The target is a DUF3224 domain-containing protein.

Target sequence: MIATGTFEVDLTPQEDEAAPAGRMVINKTYQGGLAGKGLGQMISKRTDNGVAVYFAIEEFEGTLKGRAGTFSLLHNGNMSAETQSLNISVLEGSASGDLAGLKGAMRIIQQDGKHSYELDFEL

Starting minibinder sequence: GRRRLYYDPEYDAFIEVDIIEDGGRRTIEAKVYYRRAGSDERALLFRLTPQEYGDISEEEALERFEEMLDEVLDNVLFFFLFINR

The predicted pose of the binder on its target:
């Protein structure tokens, strides 16, 4: 099954002198097949030679195609001079409510000047 | 409030920085945009939430904000740009 829509992103940098990598709180507002909010914690690093990585755990609360619940998304983004990738998946076992048993992967695309997503999912 | 505009040629990104003074509080926030290929239209990538600065000059507040902004751009901006290409 496919859910599509848009989201907005607010980033809040975190000051943490003990942390070895950059940290941010991500606030997303989802519209469309997902309707609700995502709250994420992001860590990131960039090397002097231009290799970059980020990881995040995002907690969604709202509805998926009208089914109410919560679930977690795992993010891993990677970049080098040769390759770029972004993997976003539902953490298996994280879903609650009418979304219990949710599995899926999300793809991010740009459309009409907004962040767009496709969630390929099964219940 | 006042607005400063920045351009990052490495990523072809535009940054709007807004300085808001209200009731003795100074807040600074930013919106980061990219340019669509073959166009002068800009699309919003993300917003930095307002940062509050008190008991320092506007010049010092901007310096601190710009240091933080540079770190954000170095660590995250290209993921938003490359993912959307």
């Amino acid at each position: 099954m496919i859910a599509t829509g848009t989201f907005e992103v607010d980033l809040t940098p975190q000051e943490d002198e003990a942390a070895p990598a950059g940290r941010m709180v991500i606030n997303k507002t989802y519209q469309g097949g997902l309707a609700g909010k995502g709250l994420g914690q992001m860590i990131s690093k960039r090397t002097d030679n231009g290799v970059a990585v980020y990881f995040a755990i995002e907690e969604f609360e709202g509805t998926l195609k009208g089914r109410a619940g919560t679930f977690s998304l795992l993010h891993n983004g990677n970049m080098s001079a040769e390759t770029q990738s972004l993997n976003i998946s539902v953490l298996e076992g994280s879903a609650s409510g009418d979304l219990a048993g949710l599995k899926g992967a999300m793809r991010i695309i740009q459309q009409d000047g907004k962040h767009s997503y496709e969630l390929d999912f099964e219940l | 409030g006042r607005r400063r505009l920045y351009y990052d040629p490495e990523y072809d990104a535009f940054i709007e920085v807004d300085i808001i003074e209200d009731g003795g509080r100074r807040t600074i926030e930013a919106k980061v945009y990219y340019r669509r290929a073959g166009s002068d239209e800009r699309a919003l990538l993300f917003r930095l939430t307002p940062q509050e600065y008190g008991d320092i000059s506007e010049e010092e507040a901007l310096e601190r904000f710009e240091e933080m902004l540079d770190e954000v751009l170095d660590n995250v901006l290209f993921f938003f740009l490359f993912i959307n290409r």

All structures and outcomes here are computed from models of the interface rather than measured.

## Trial 1: A43T, L48I, I83F

The A43T/L48I/I83F variant is predicted to bind the target better than the starting design. In a binder loop, Ile83 touches only the target's Leu86, whereas the larger Phe83 also reaches Met79 and Ser85. On binder strand 4, Thr43 and Ile48 keep their predecessors' contacts with target Gly113 and Pro13. The ring's broader packing is a plausible benefit, though it isn't tested alone. All three mutations enter the baseline.

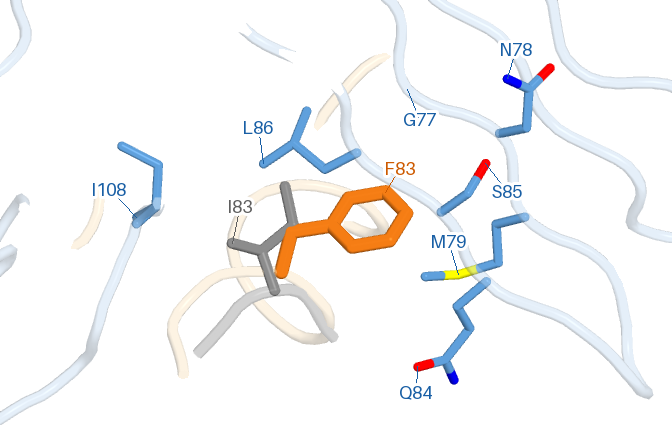
I83F beside target Met79, Ser85 and Leu86, with the old side chain gray, the new one orange and target residues blue. The close-ups each come from a single predicted structure, whose polar contacts are dashed; the description keeps to bonds found in a majority of the models.

## Trial 2: T49R

By the model's reckoning, T49R makes a weaker binder than the baseline. Thr49, just past strand 4, pairs its backbone with target Leu11 and makes further hydrogen bonds to Leu11 and Thr12. Arginine keeps the pairing but trades the rest for a bond to target Asn27. A short hydroxyl side chain seems better suited to lying so close to the target strand.

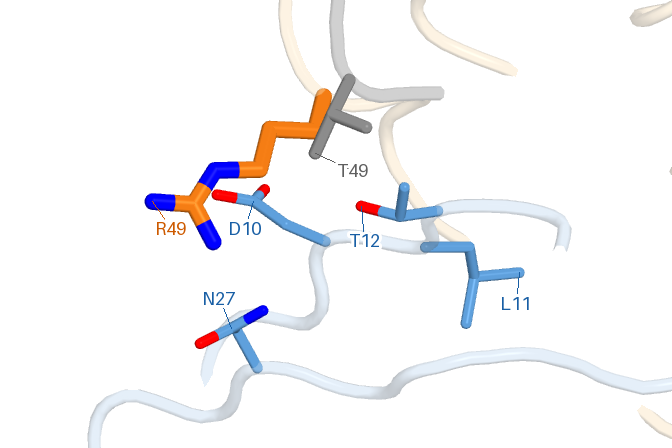
T49R with target Asp10, Leu11, Thr12 and Asn27.

## Trial 3: D74W, N75E

D74W with N75E produces looser predicted binding than the baseline. On the binder's helix, Trp74 replaces a salt bridge to target Arg46 with packing, while Glu75 reaches target Met24 and Ser44 from a position that previously made little contact. The binder shifts, and its Thr49 and Val76 lose their packing against target Thr12 and Met42. Those losses may outweigh the new contacts.

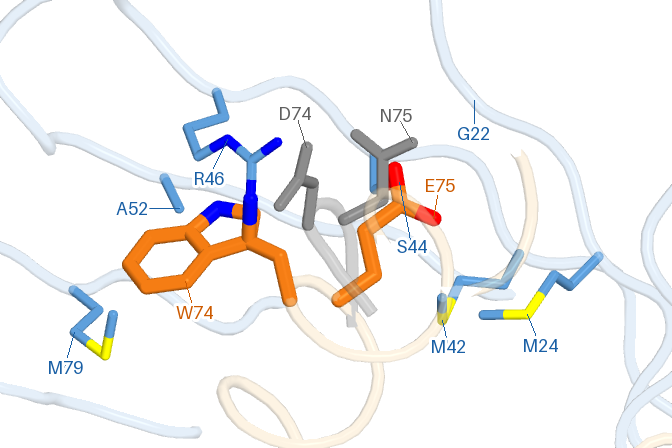
D74W and N75E near target Met24, Ser44 and Arg46.

## Trial 4: T49R, D74W, N75E

Combining T49R, D74W and N75E is expected to leave the binder much less able to bind. Arg49 retains only the backbone pairing with target Leu11, and the salt bridge from position 74 is again gone. The pose moves, taking binder Phe79 off target Ala52, Val53 and Asn78. Disturbing both the strand pairing and the helix probably explains the large drop.

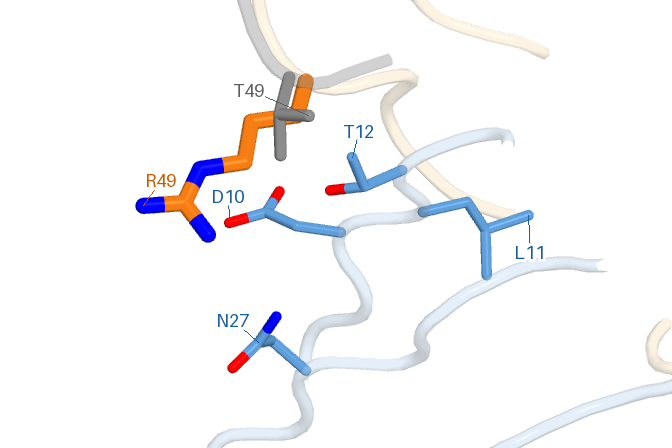
T49R in the triple variant, with target Leu11, Thr12 and Asn27.

## Trial 5: D74W, F78P

The model makes the D74W/F78P variant a stronger binder than the baseline. Trp74 gives up the salt bridge but lies against target Arg46 and Asp48, and forms backbone-mediated hydrogen bonds with Arg46. Pro78 keeps the phenylalanine's contacts with target Arg46 and Met79.

D74W also appears in two losing variants, so its company evidently matters. Proline restricts the backbone and frees space, which might let the tryptophan settle, but the absence of N75E could matter too. Both mutations are carried forward.

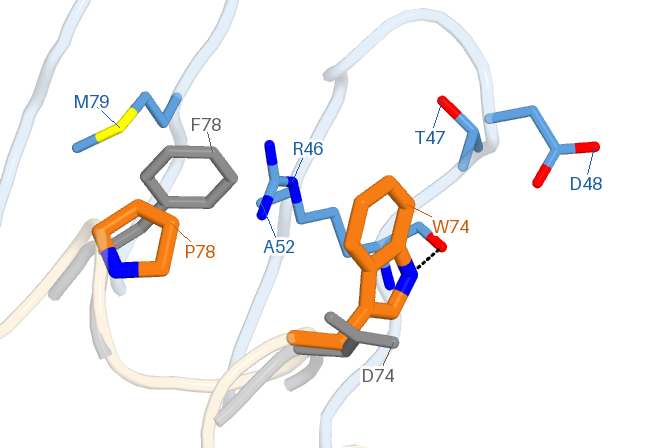
D74W and F78P with target Arg46, Asp48 and Met79.

## Trial 6: T43G, F46L

Compared with the baseline, T43G with F46L loosens the computed binding. On strand 4, Gly43 has no side chain to rest against target Gly113, while Leu46 still meets target Val9 and Leu11, with less bulk than phenylalanine. Hydrogen bonds from binder Leu44 and Asn84 to target His115 also disappear. Glycine may make the strand too flexible, though either mutation could be responsible.

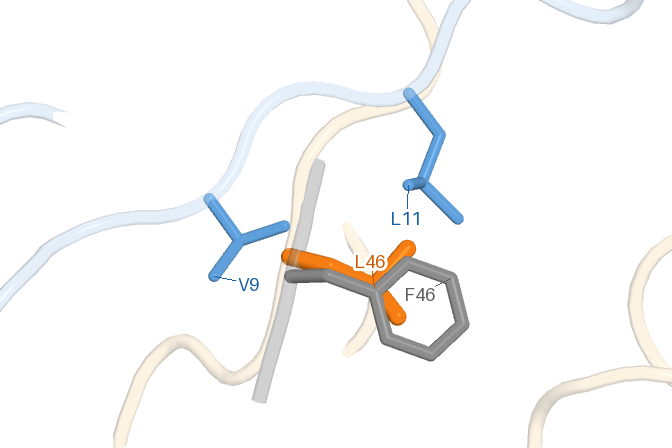
F46L beside target Val9 and Leu11.

## Trial 7: I48Y, T49K

The I48Y/T49K variant is predicted to be far less able to bind. Tyr48 sits against target Pro13, as isoleucine does. Lys49 keeps the backbone pairing with target Leu11 and touches Thr12, but loses threonine's additional hydrogen bonds to both. This echoes T49R, and fitting a bulky tyrosine next door may add to the cost.

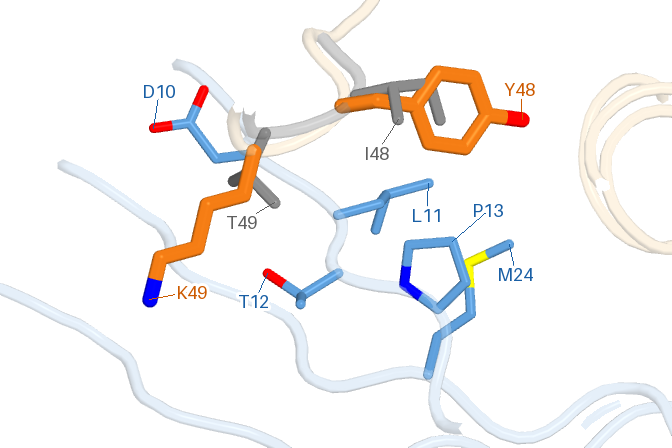
I48Y and T49K with target Leu11, Thr12 and Pro13.

## Trial 8: V76L, F79D

As modelled, V76L with F79D gives a much weaker binder than the baseline. These helix positions normally cover a broad surface: Val76 contacts target Met24 and Met42, and Phe79 spans target Ala52 to Tyr54 and Gly77 to Met79. After the mutations, the binder shifts and both residues only graze the target. Burying a charged aspartate on this largely nonpolar patch would be costly, so F79D is the likelier culprit, although the larger Leu76 may also fit poorly.

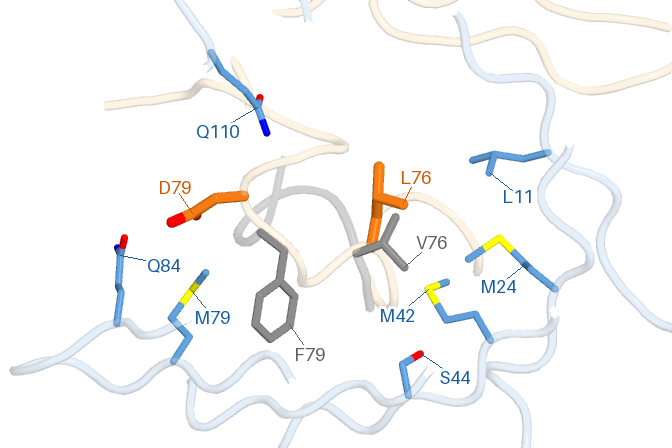
V76L and F79D with target Leu11, Met24, Met42, Met79 and Gln110.

## Trial 9: L45F

L45F produces looser predicted binding than the baseline. Leu45, on strand 4, both touches target His115 and hydrogen-bonds to it through the backbone. Phenylalanine keeps the packing without the bond, and binder Phe80 loses contact with target Val9. The ring may nudge the strand out of its preferred alignment.

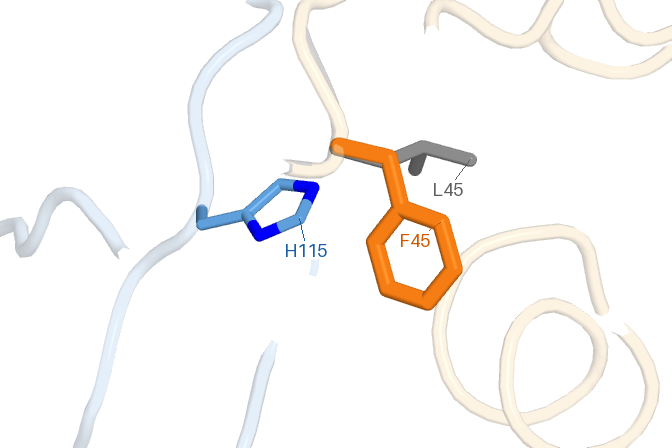
L45F next to target His115.

## Trial 10: L44A, F46W, F82D

Together, L44A, F46W and F82D are expected to leave the binder far less able to hold the target. Ala44 loses the backbone hydrogen bond to target His115, while Trp46 finds no partners beyond target Val9 and Leu11. In the loop after the helix, Asp82 keeps target Met79 but loses Gln84. Binder Thr49 and Trp74 also lose some hydrogen bonding, suggesting a widespread disturbance that can't be assigned to one mutation.

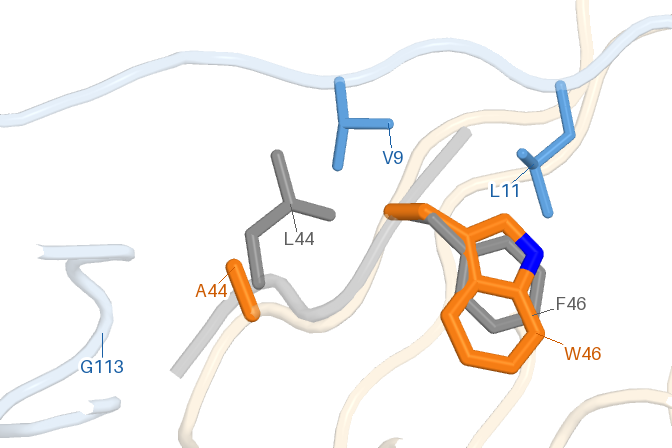
L44A and F46W with target Val9, Leu11 and Gly113.

## Trial 11: Q51G

By the model's reckoning, the Q51G variant binds much more weakly than the baseline. Gln51, in a binder loop, only brushes target Thr12 and Pro13, and glycine makes no lasting contact. Binder Leu44 loses its bond to target His115, but the contacts hardly explain so large an effect. Added flexibility in the loop after strand 4 is one possibility.

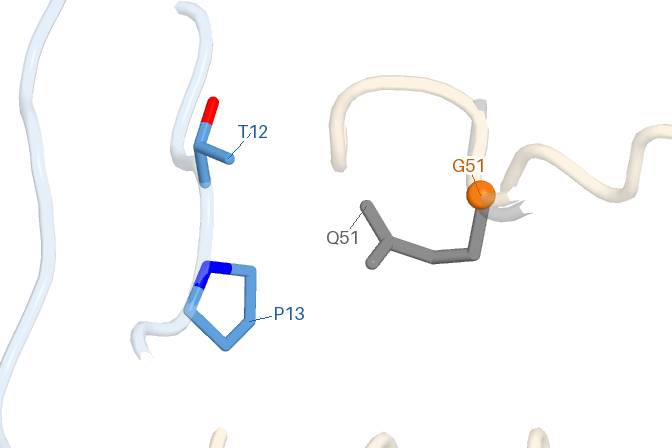
Q51G near target Thr12 and Pro13.

## Trial 12: Y11E

Y11E produces tighter predicted binding than the baseline. Binder Tyr11, in a loop, hydrogen-bonds to target Arg46, whereas Glu11 has no consistent target partner. Elsewhere, binder Tyr34 gains packing against target Asp112 and Gly113, and binder Arg36 forms a salt bridge with Asp112. Some bonds to target His115 are lost, along with the contact between binder Val72 and target Pro13. The benefit therefore looks indirect, perhaps a better seating against the Asp112 loop. Y11E joins the baseline.

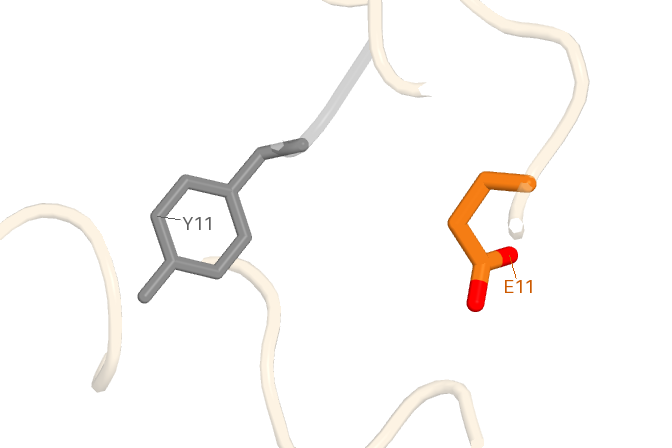
Y11E, with the old binder laid onto the new pose and no target residue close enough to draw.

## Trial 13: T43A, D55N, F82Y

The T43A/D55N/F82Y variant is predicted to bind less well. Ala43 scarcely reaches target Gly113, loop position 55 makes no stable contact either way, and Tyr82 adds target Gln84 to the existing Met79 contact. Binder Tyr34 and Arg36 lose their packing and salt bridge with target Asp112, which may cost more than the tyrosine adds.

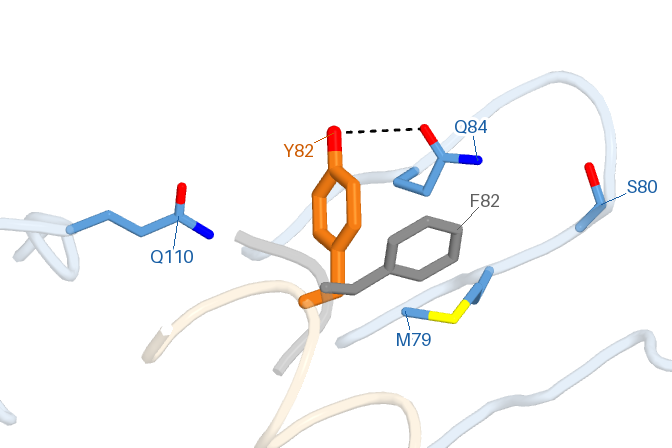
F82Y with target Met79 and Gln84.

## Trial 14: T43A

The model finds T43A alone a weaker binder than the baseline. Alanine still touches target Gly113, but binder Tyr34 and Leu45 lose their packing against that loop. Threonine is branched at its beta carbon and favors strand geometry, so it may help position these neighbors. That reading also fits the losing Gly43 variant, and here the substitution is isolated.

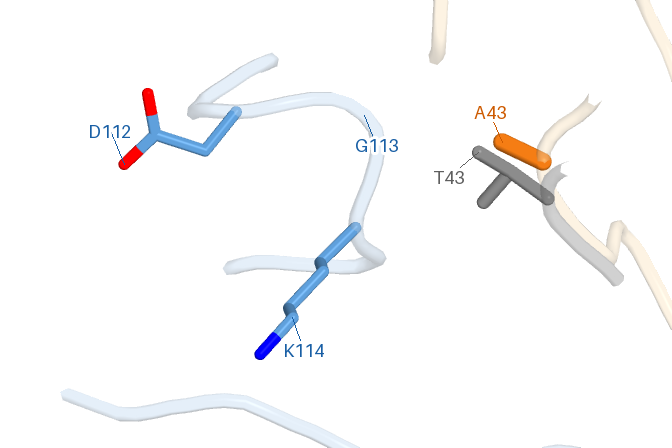
T43A beside target Asp112, Gly113 and Lys114.

## Trial 15: T49R, N75E

T49R with N75E gives far looser computed binding than the baseline. Arg49 gains a salt bridge to target Asp10 but loses the hydrogen bond to Thr12. Glu75 bonds to target Ser44 in place of asparagine's bond to the Arg46 backbone, and binder Tyr34 and Arg36 lose contacts with the target's Asp112 loop. The new charge pair apparently cannot make up for these changes.

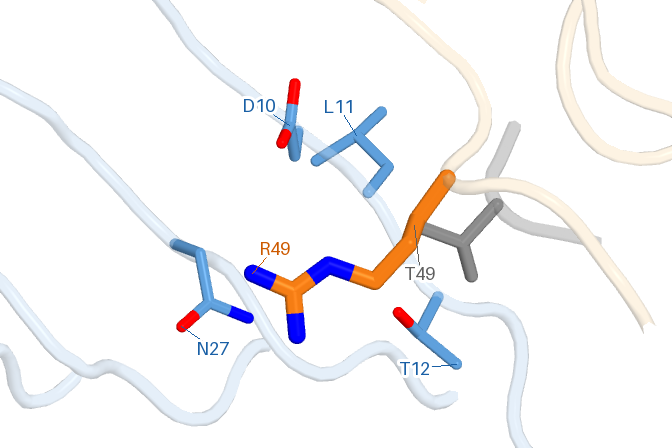
T49R in the double variant, with target Asp10, Thr12 and Asn27.

## Trial 16: T43A, N75E

T43A with N75E is expected to leave the binder less able to bind. Ala43 stays against target Gly113 while binder Tyr34 and Leu45 lose their packing there, and Glu75 again swaps target Arg46 for Ser44. Since T43A is already unfavorable alone, this shows only that N75E does not rescue it.

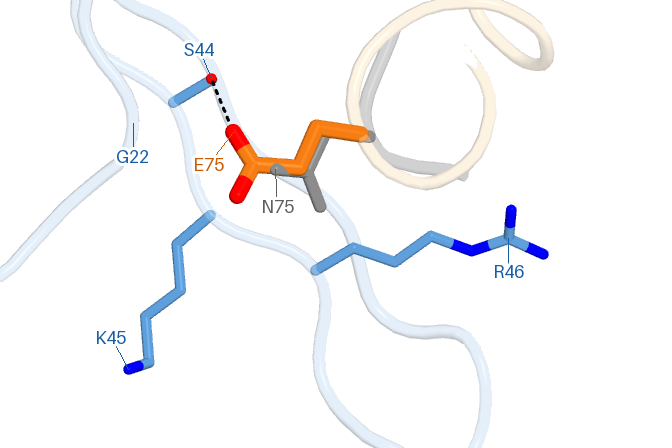
N75E with target Ser44, Lys45 and Arg46.

## Trial 17: T43A, N75E, F82Y

As modelled, the T43A/N75E/F82Y variant is a weaker binder than the baseline. Ala43 still meets target Gly113, Glu75 leaves the target's Arg46 backbone to bond and pack with Ser44, and Tyr82 picks up target Gln84. Binder Tyr34 and Arg36 again lose contacts with the target's Asp112 loop, a likely reason why the additions don't pay off.

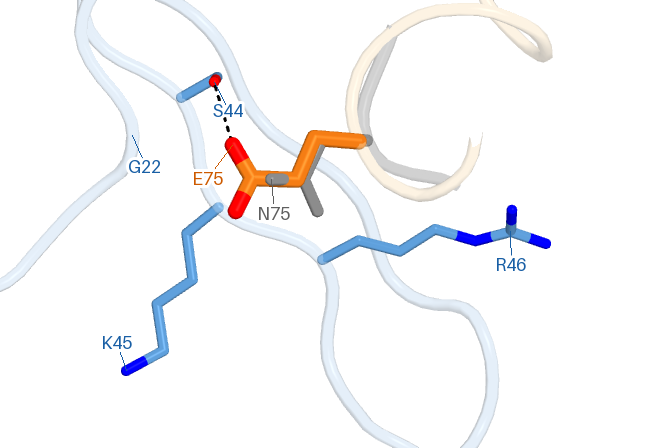
N75E in the triple variant, near target Gly22, Ser44 and Arg46.

## What the predictions favor

The best design is the one from trial 12, carrying Y11E, A43T, L48I, D74W, F78P and I83F. It is predicted to bind far better than the starting design, with a confidently modelled interface.

Final sequence: GRRRLYYDPEEDAFIEVDIIEDGGRRTIEAKVYYRRAGSDERTLLFRITPQEYGDISEEEALERFEEMLDEVLWNVLPFFLFFNR

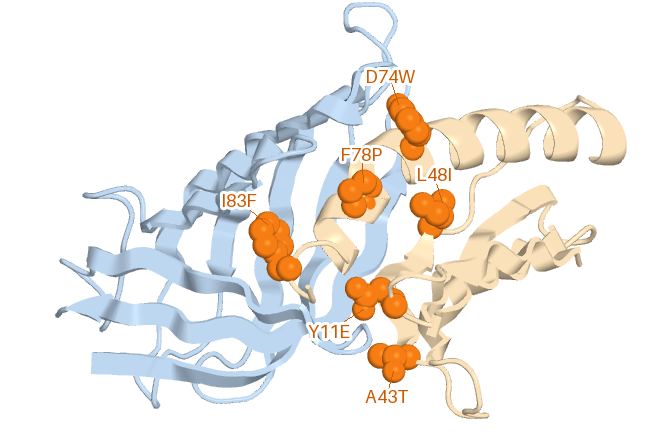
The final complex, with the target pale blue, the binder pale orange and side chains that differ from the start as orange spheres.

The predictions favor a binder strand that pairs with the backbone of target Val9 and Leu11. Nonpolar Phe46 and Ile48 cover target Val9, Leu11 and Pro13, Arg47 offers a positive charge to target Asp10, and the small, polar Thr49 bonds to target Thr12. Threonine is preferred over alanine at binder position 43, apparently helping Tyr34, Arg36 and Leu45 hold the target's Asp112 and Gly113.

Along the binder's helix and the following loop, the favored surface is mostly hydrophobic: Val72 and Val76 against target Met24 and Met42, aromatic Phe79 on the patch around target Tyr54, Phe80 against target Val9, Leu11 and His115, and Phe83 by target Met79 and Leu86. Binder Trp74, Asn75 and Pro78 gather around target Arg46, while Asn84 hydrogen-bonds to target Gln110 and Gln111.

In the binder, the predictions argue against long positive side chains at 49, alanine at 43, phenylalanine at 45 and glycine at 51. Glycine at 43, glutamate at 75 and aspartate at 79 or 82 also look best avoided, though they appear only alongside other mutations.